Researcher: A phenylalanine near the end of our target, an archaeal DUF424 domain-containing protein, is surrounded by the minibinder's opening loop, helix and third strand.

The target sequence is: MPAPSPKWRRMDHKGFSVRTAAFQGRVLVNICDEELVGKVVEEGKLKVHLSKEFYSGEVVEKGEALRLIRTCSVVNLAGERSVSLAVENEIGTPEAIREIEDVPFLMIYKFSG

The starting binder is: MKLSKELKKKILKDAKEIIKFIFHPYEVEIEIEDIEIIGDFVVARVSVDDEPNYITLHVEREEEQ

Modeller: That is target Phe111, on the strand that pairs with the binder's third strand. All structures and binding effects here are computed, and only experiments could confirm them.

Researcher: What does D14F/R61I do to the starting binder?

Modeller: Binder Asp14, in the helix, hydrogen-bonds to target Tyr109. Arg61, in the third strand, touches target Phe111 and bonds to the Gly113 backbone. The pair is predicted to destabilize the complex greatly. Phe14 meets target Phe23, Gln24, Arg26 and Tyr109, and Ile61 still touches Phe111, but both hydrogen bonds vanish, and binder Met1 and Leu3 leave Phe111. Those losses probably outweigh the added packing, though neither mutation is isolated. The starting design remains the parent, the best so far.

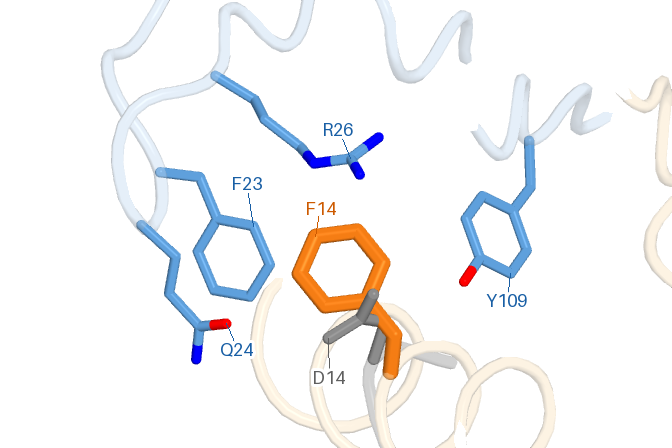
D14F, with the old side chain gray, the new one orange, and target Phe23, Gln24, Arg26 and Tyr109 blue. Throughout, dashed lines are the polar contacts of just the one model drawn; the description keeps to bonds found in a majority of the models.

Researcher: And F21R/T56A?

Modeller: Binder Phe21, in the helix, rests against target Ala21, Phe23 and Leu28, while third-strand Thr56 grazes target Met107. Expected affinity hardly changes. Ala56 still grazes Met107, and Arg21 bonds to the target's Ala22 backbone. That bond and new ones to target Gln24 may offset the lost ring.

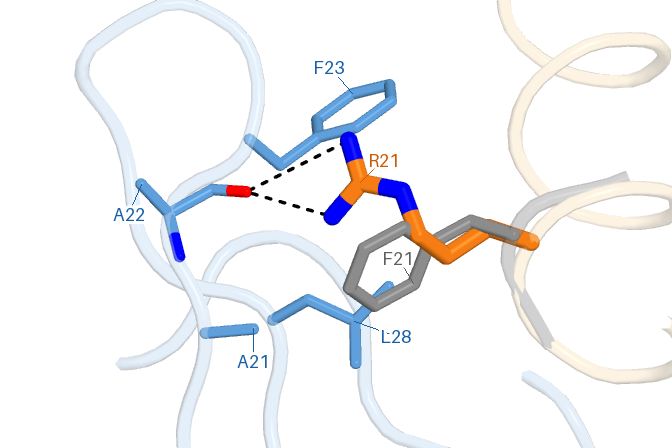
F21R beside target Ala21, Ala22, Phe23 and Leu28.

Researcher: What about E60K?

Modeller: Binder Glu60, in the third strand, touches target Ile108 and pairs with the Tyr109 and Phe111 backbones. The reversal is predicted to leave stability similar. Lys60 adds contact with target Lys110 and a bond to the Ile91 backbone, apparently worth little here. The parent stays.

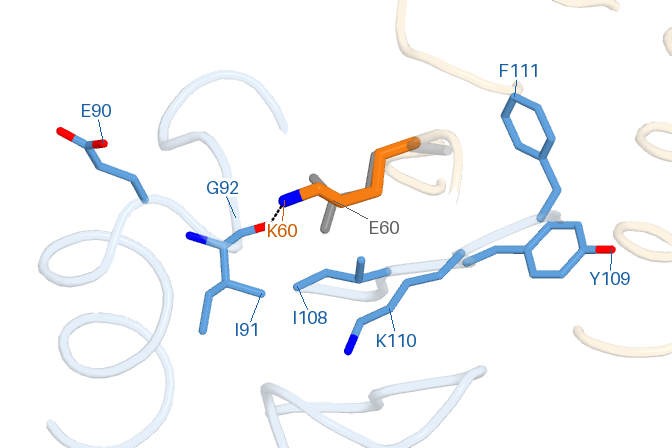
E60K near target Ile91, Ile108 and Lys110.

Researcher: How does I30L/E51D fare?

Modeller: Binder loop residue Ile30 has no lasting target contact; third-strand Glu51 touches target Lys45 and bonds to its backbone. No real affinity change is expected. Leu30 stays uninvolved, and the shorter Asp51 keeps the contact without the bond, suggesting that bond is dispensable.

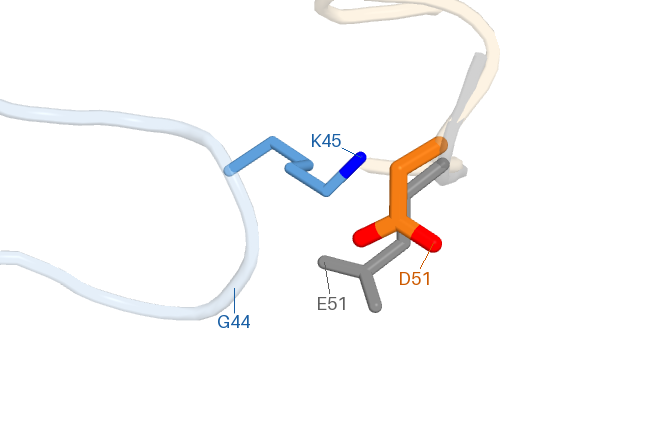
E51D beside target Gly44 and Lys45.

Researcher: What happens with F41V/E60K?

Modeller: Binder Phe41, in the second strand, lies against target Thr93, Glu95 and Ala96, and Glu60 against target Ile108. This mutant is predicted to stabilize the complex and becomes the parent. Val41 keeps Glu95 and Ala96, while Lys60 bonds to the target's Glu90 and Ile91 backbones. Binder Asn53 and Tyr54 gain bonds to target Glu43 and Arg98. Since E60K alone is neutral, the smaller valine may let the sheet settle better, by itself or together with the lysine.

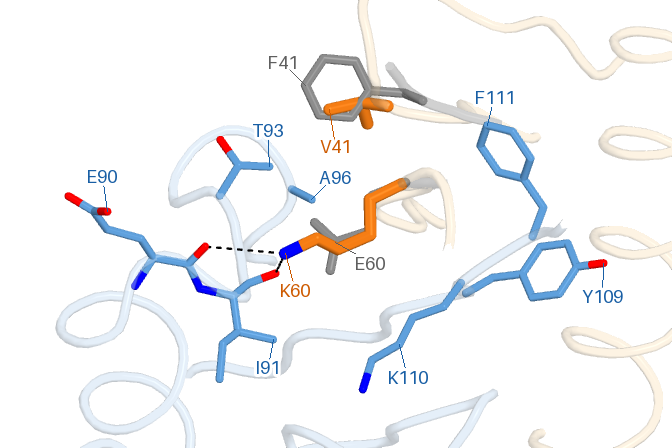
F41V/E60K with target Glu90, Ile91, Thr93 and Ala96.

Researcher: And H58S on that parent?

Modeller: Binder His58, in the pairing strand, touches target Gly92, Thr93 and Ile108 and bonds to the Ile91 and Thr93 backbones. Predicted stability holds level. Serine keeps the Thr93 bond and the backbone pairing with target Met107 and Tyr109, which may matter more than the ring.

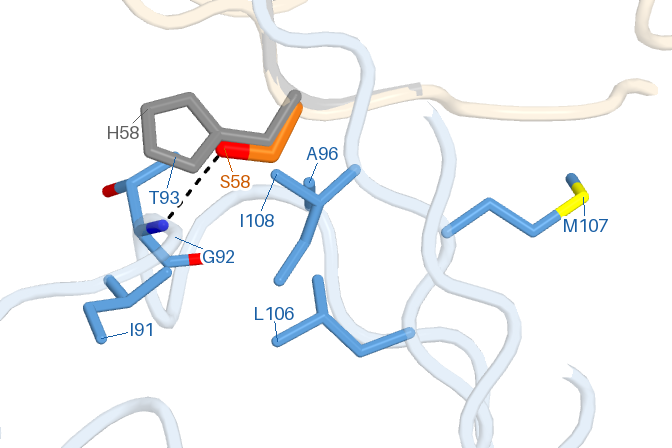
H58S among target Ile91, Gly92, Thr93 and Ile108.

Researcher: What about its neighbour, V59I?

Modeller: Binder Val59 sits against target Tyr109 and Phe111. Affinity is expected to stay much the same. Isoleucine touches both rings too, so its extra carbon seems to add little.

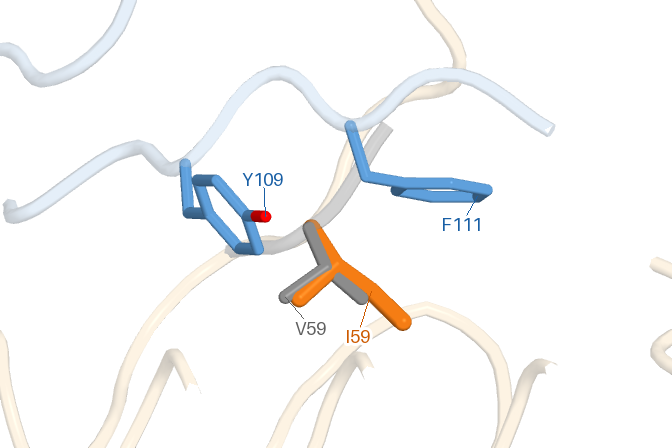
V59I against target Tyr109 and Phe111.

Researcher: What does E62Q do?

Modeller: Binder Glu62, just past the strand, touches target Lys110 and pairs with the Phe111 backbone. The mutation is predicted neither to stabilize nor to destabilize the complex. Glutamine preserves both interactions, so the charge appears unnecessary.

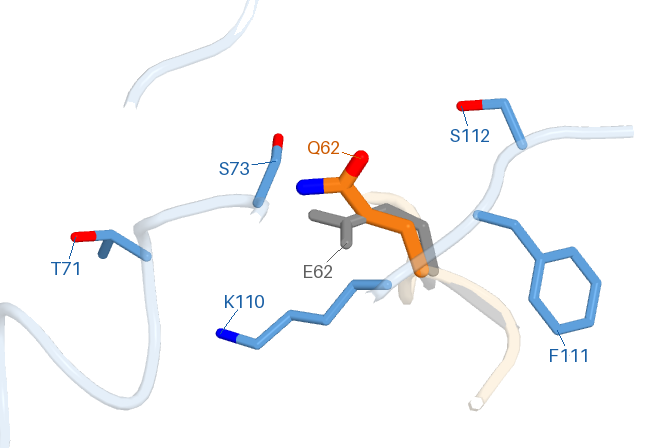
E62Q near target Lys110 and Phe111.

Researcher: And E17T/K60R?

Modeller: Binder Glu17, in the helix, touches target Phe23 and Gln24; Lys60 bonds to the target's Glu90 and Ile91 backbones. Expected affinity is about equal, so the parent still carries only F41V/E60K. Thr17 retains just Phe23, while Arg60 keeps lysine's bonds and leans on Ile91, probably doing the same job.

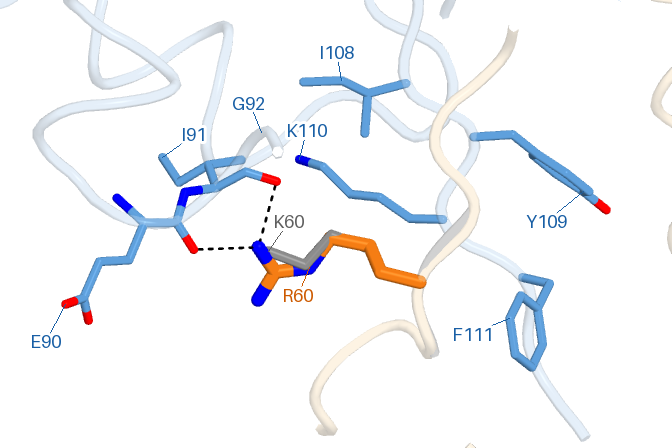
K60R with target Glu90, Ile91 and Lys110.

Researcher: How about P25Q?

Modeller: Binder Pro25, late in the helix, touches target Phe54. The mutation is expected to enhance affinity and joins the parent. Gln25 keeps that contact and hydrogen-bonds to target Asn30, while binder Tyr26 gains contact with target Leu50 and Tyr55, bonding to the latter. Glutamine supplies an amide that proline lacks, and removing the rigid ring may also help its neighbour settle.

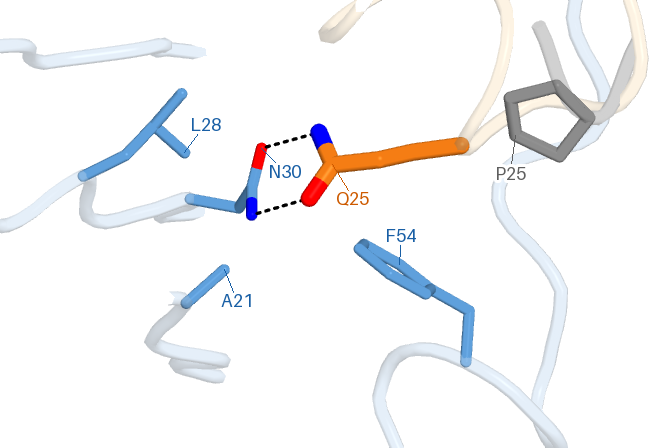
P25Q beside target Asn30 and Phe54.

Researcher: What comes of F21Y/H58W?

Modeller: Binder Phe21 covers target Ala21, Phe23 and Leu28; His58 bonds to the target's Ile91 and Thr93 backbones. The complex is predicted to be about as stable as the parent's. Tyr21 covers the same patch. Trp58 keeps the strand pairing and touches target Ile91 and Ala96, perhaps compensating for the side-chain bonds lost there and at binder Lys60.

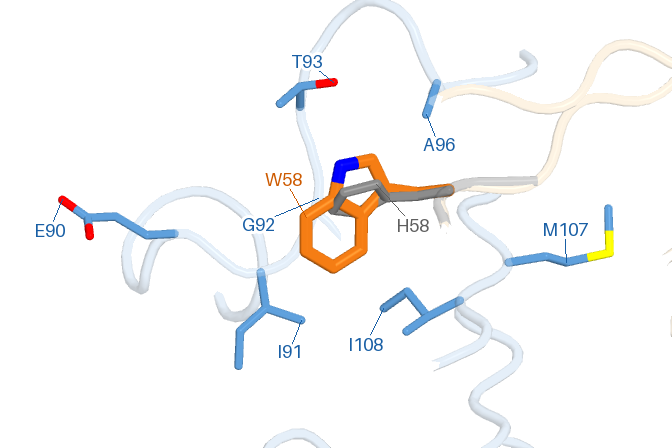
H58W among target Ile91, Gly92, Ala96 and Ile108.

Researcher: And E17Q/V59F?

Modeller: In this parent, Glu17 touches target Phe23, and Val59 touches target Tyr109 and Phe111. Little shift in affinity is expected. Phe59 keeps only Phe111, but Gln17 bonds to target Gln24 and binder Lys10 to target Tyr109, so polar gains may balance lost packing.

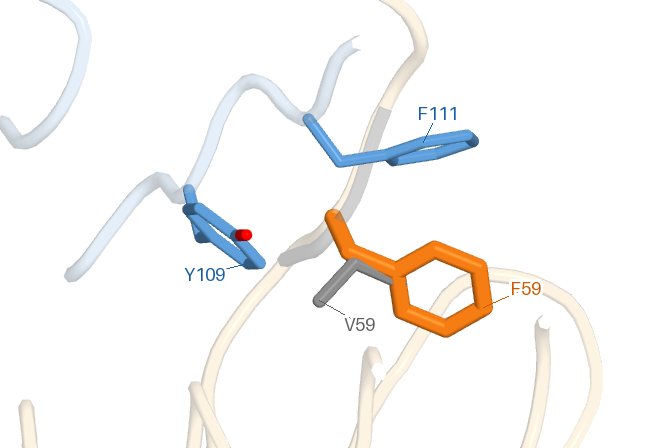
V59F beside target Tyr109 and Phe111.

Researcher: What does T56F change?

Modeller: Binder Thr56 now touches target Ala96 and bonds to its backbone. Predicted stability barely moves. Phenylalanine cannot make that bond but lies against target Ala96 and Arg98, plausibly an even trade.

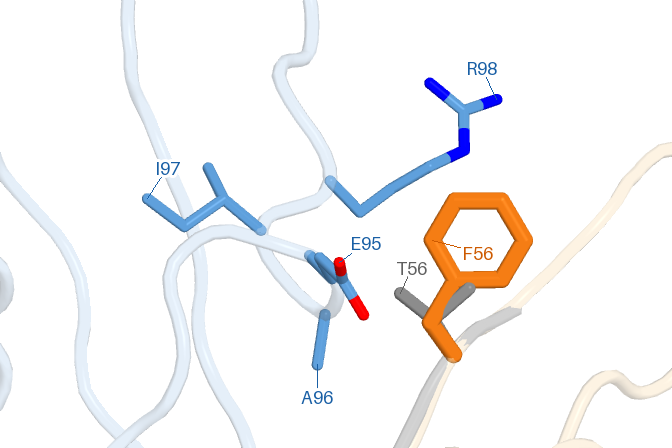
T56F near target Ala96 and Arg98.

Researcher: What about K60L?

Modeller: Binder Lys60 bonds to the target's Glu90 and Ile91 backbones and touches Ile108 and Lys110. This mutant is expected to match the parent's affinity. Leucine loses those bonds but touches Ile91 and Lys110 and keeps the strand pairing, suggesting that positive charge is optional.

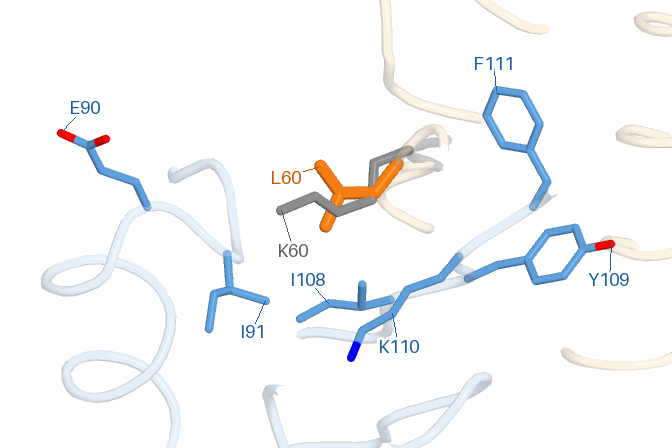
K60L with target Glu90, Ile91 and Lys110.

Researcher: And F21L?

Modeller: Binder Phe21 spans target Ala21, Phe23 and Leu28. The prediction is essentially unchanged stability. Leucine reaches only Leu28, but binder Asp14 picks up target Phe23 and Gln24, and binder Glu62 takes over its salt bridge with target Arg26. That rearrangement may compensate.

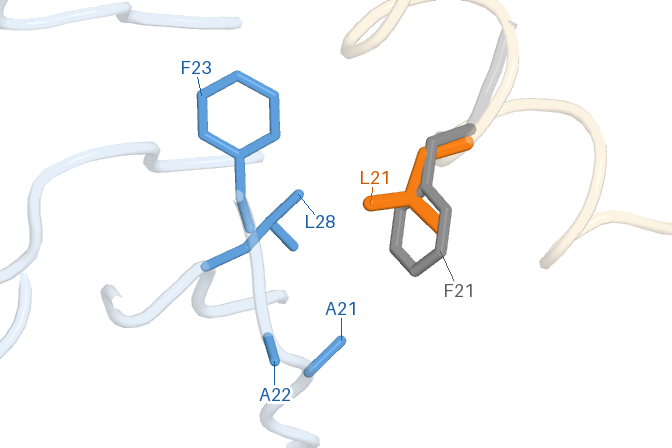
F21L beside target Ala21, Phe23 and Leu28.

Researcher: How does K60R do alone?

Modeller: Binder Lys60 donates hydrogen bonds to the target's Glu90 and Ile91 backbones. Comparable affinity is expected, and the parent stays. Arginine, also a donor, preserves them, and its added contact with Ile91 seems unimportant.

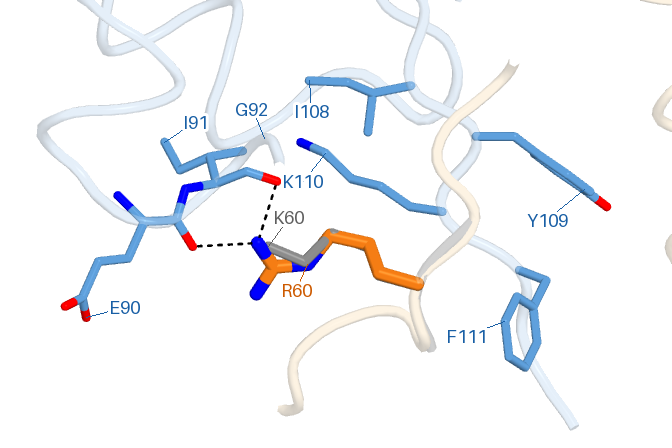
K60R near target Glu90, Ile91 and Ile108.

Researcher: Which design is best overall?

Modeller: P25Q/F41V/E60K, which is predicted to stabilize the complex relative to the start, with a confidently modelled interface.

Its sequence is: MKLSKELKKKILKDAKEIIKFIFHQYEVEIEIEDIEIIGDVVVARVSVDDEPNYITLHVKREEEQ

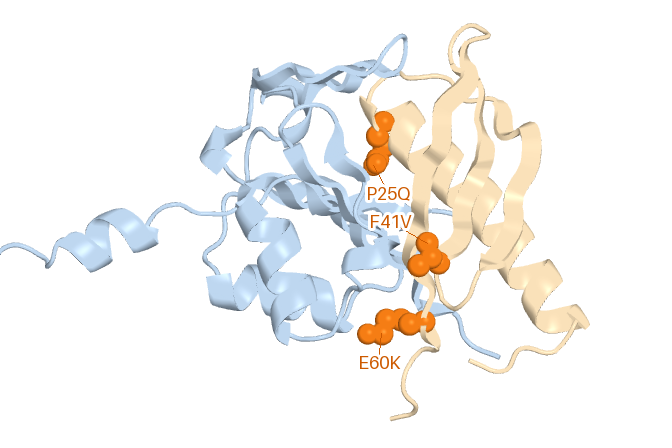
The final complex, with the target pale blue, the binder pale orange and the P25Q/F41V/E60K side chains as orange spheres.

Researcher: So what does this target want from a binder?

Modeller: The predictions favor backbone pairing from binder positions 58, 60 and 62 to target Met107, Tyr109 and Phe111, with latitude in those binder side chains. Hydrophobic binder residues Met1, Leu3, Leu7, Ile11 and Val59 surround Phe111, while the binder's Ile18, Ile22 and Phe23 cover the adjoining sheet.

They also favor glutamine at binder position 25, reaching target Asn30, and a compact valine at 41, at least alongside Lys60. Positions 21 and 56 tolerate varied chemistry, and extra bulk at 56, 58 or 59 brings no evident gain. Avoid making binder Asp14 and Arg61 hydrophobic together: the predictions favor keeping their hydrogen bonds to target Tyr109 and Gly113.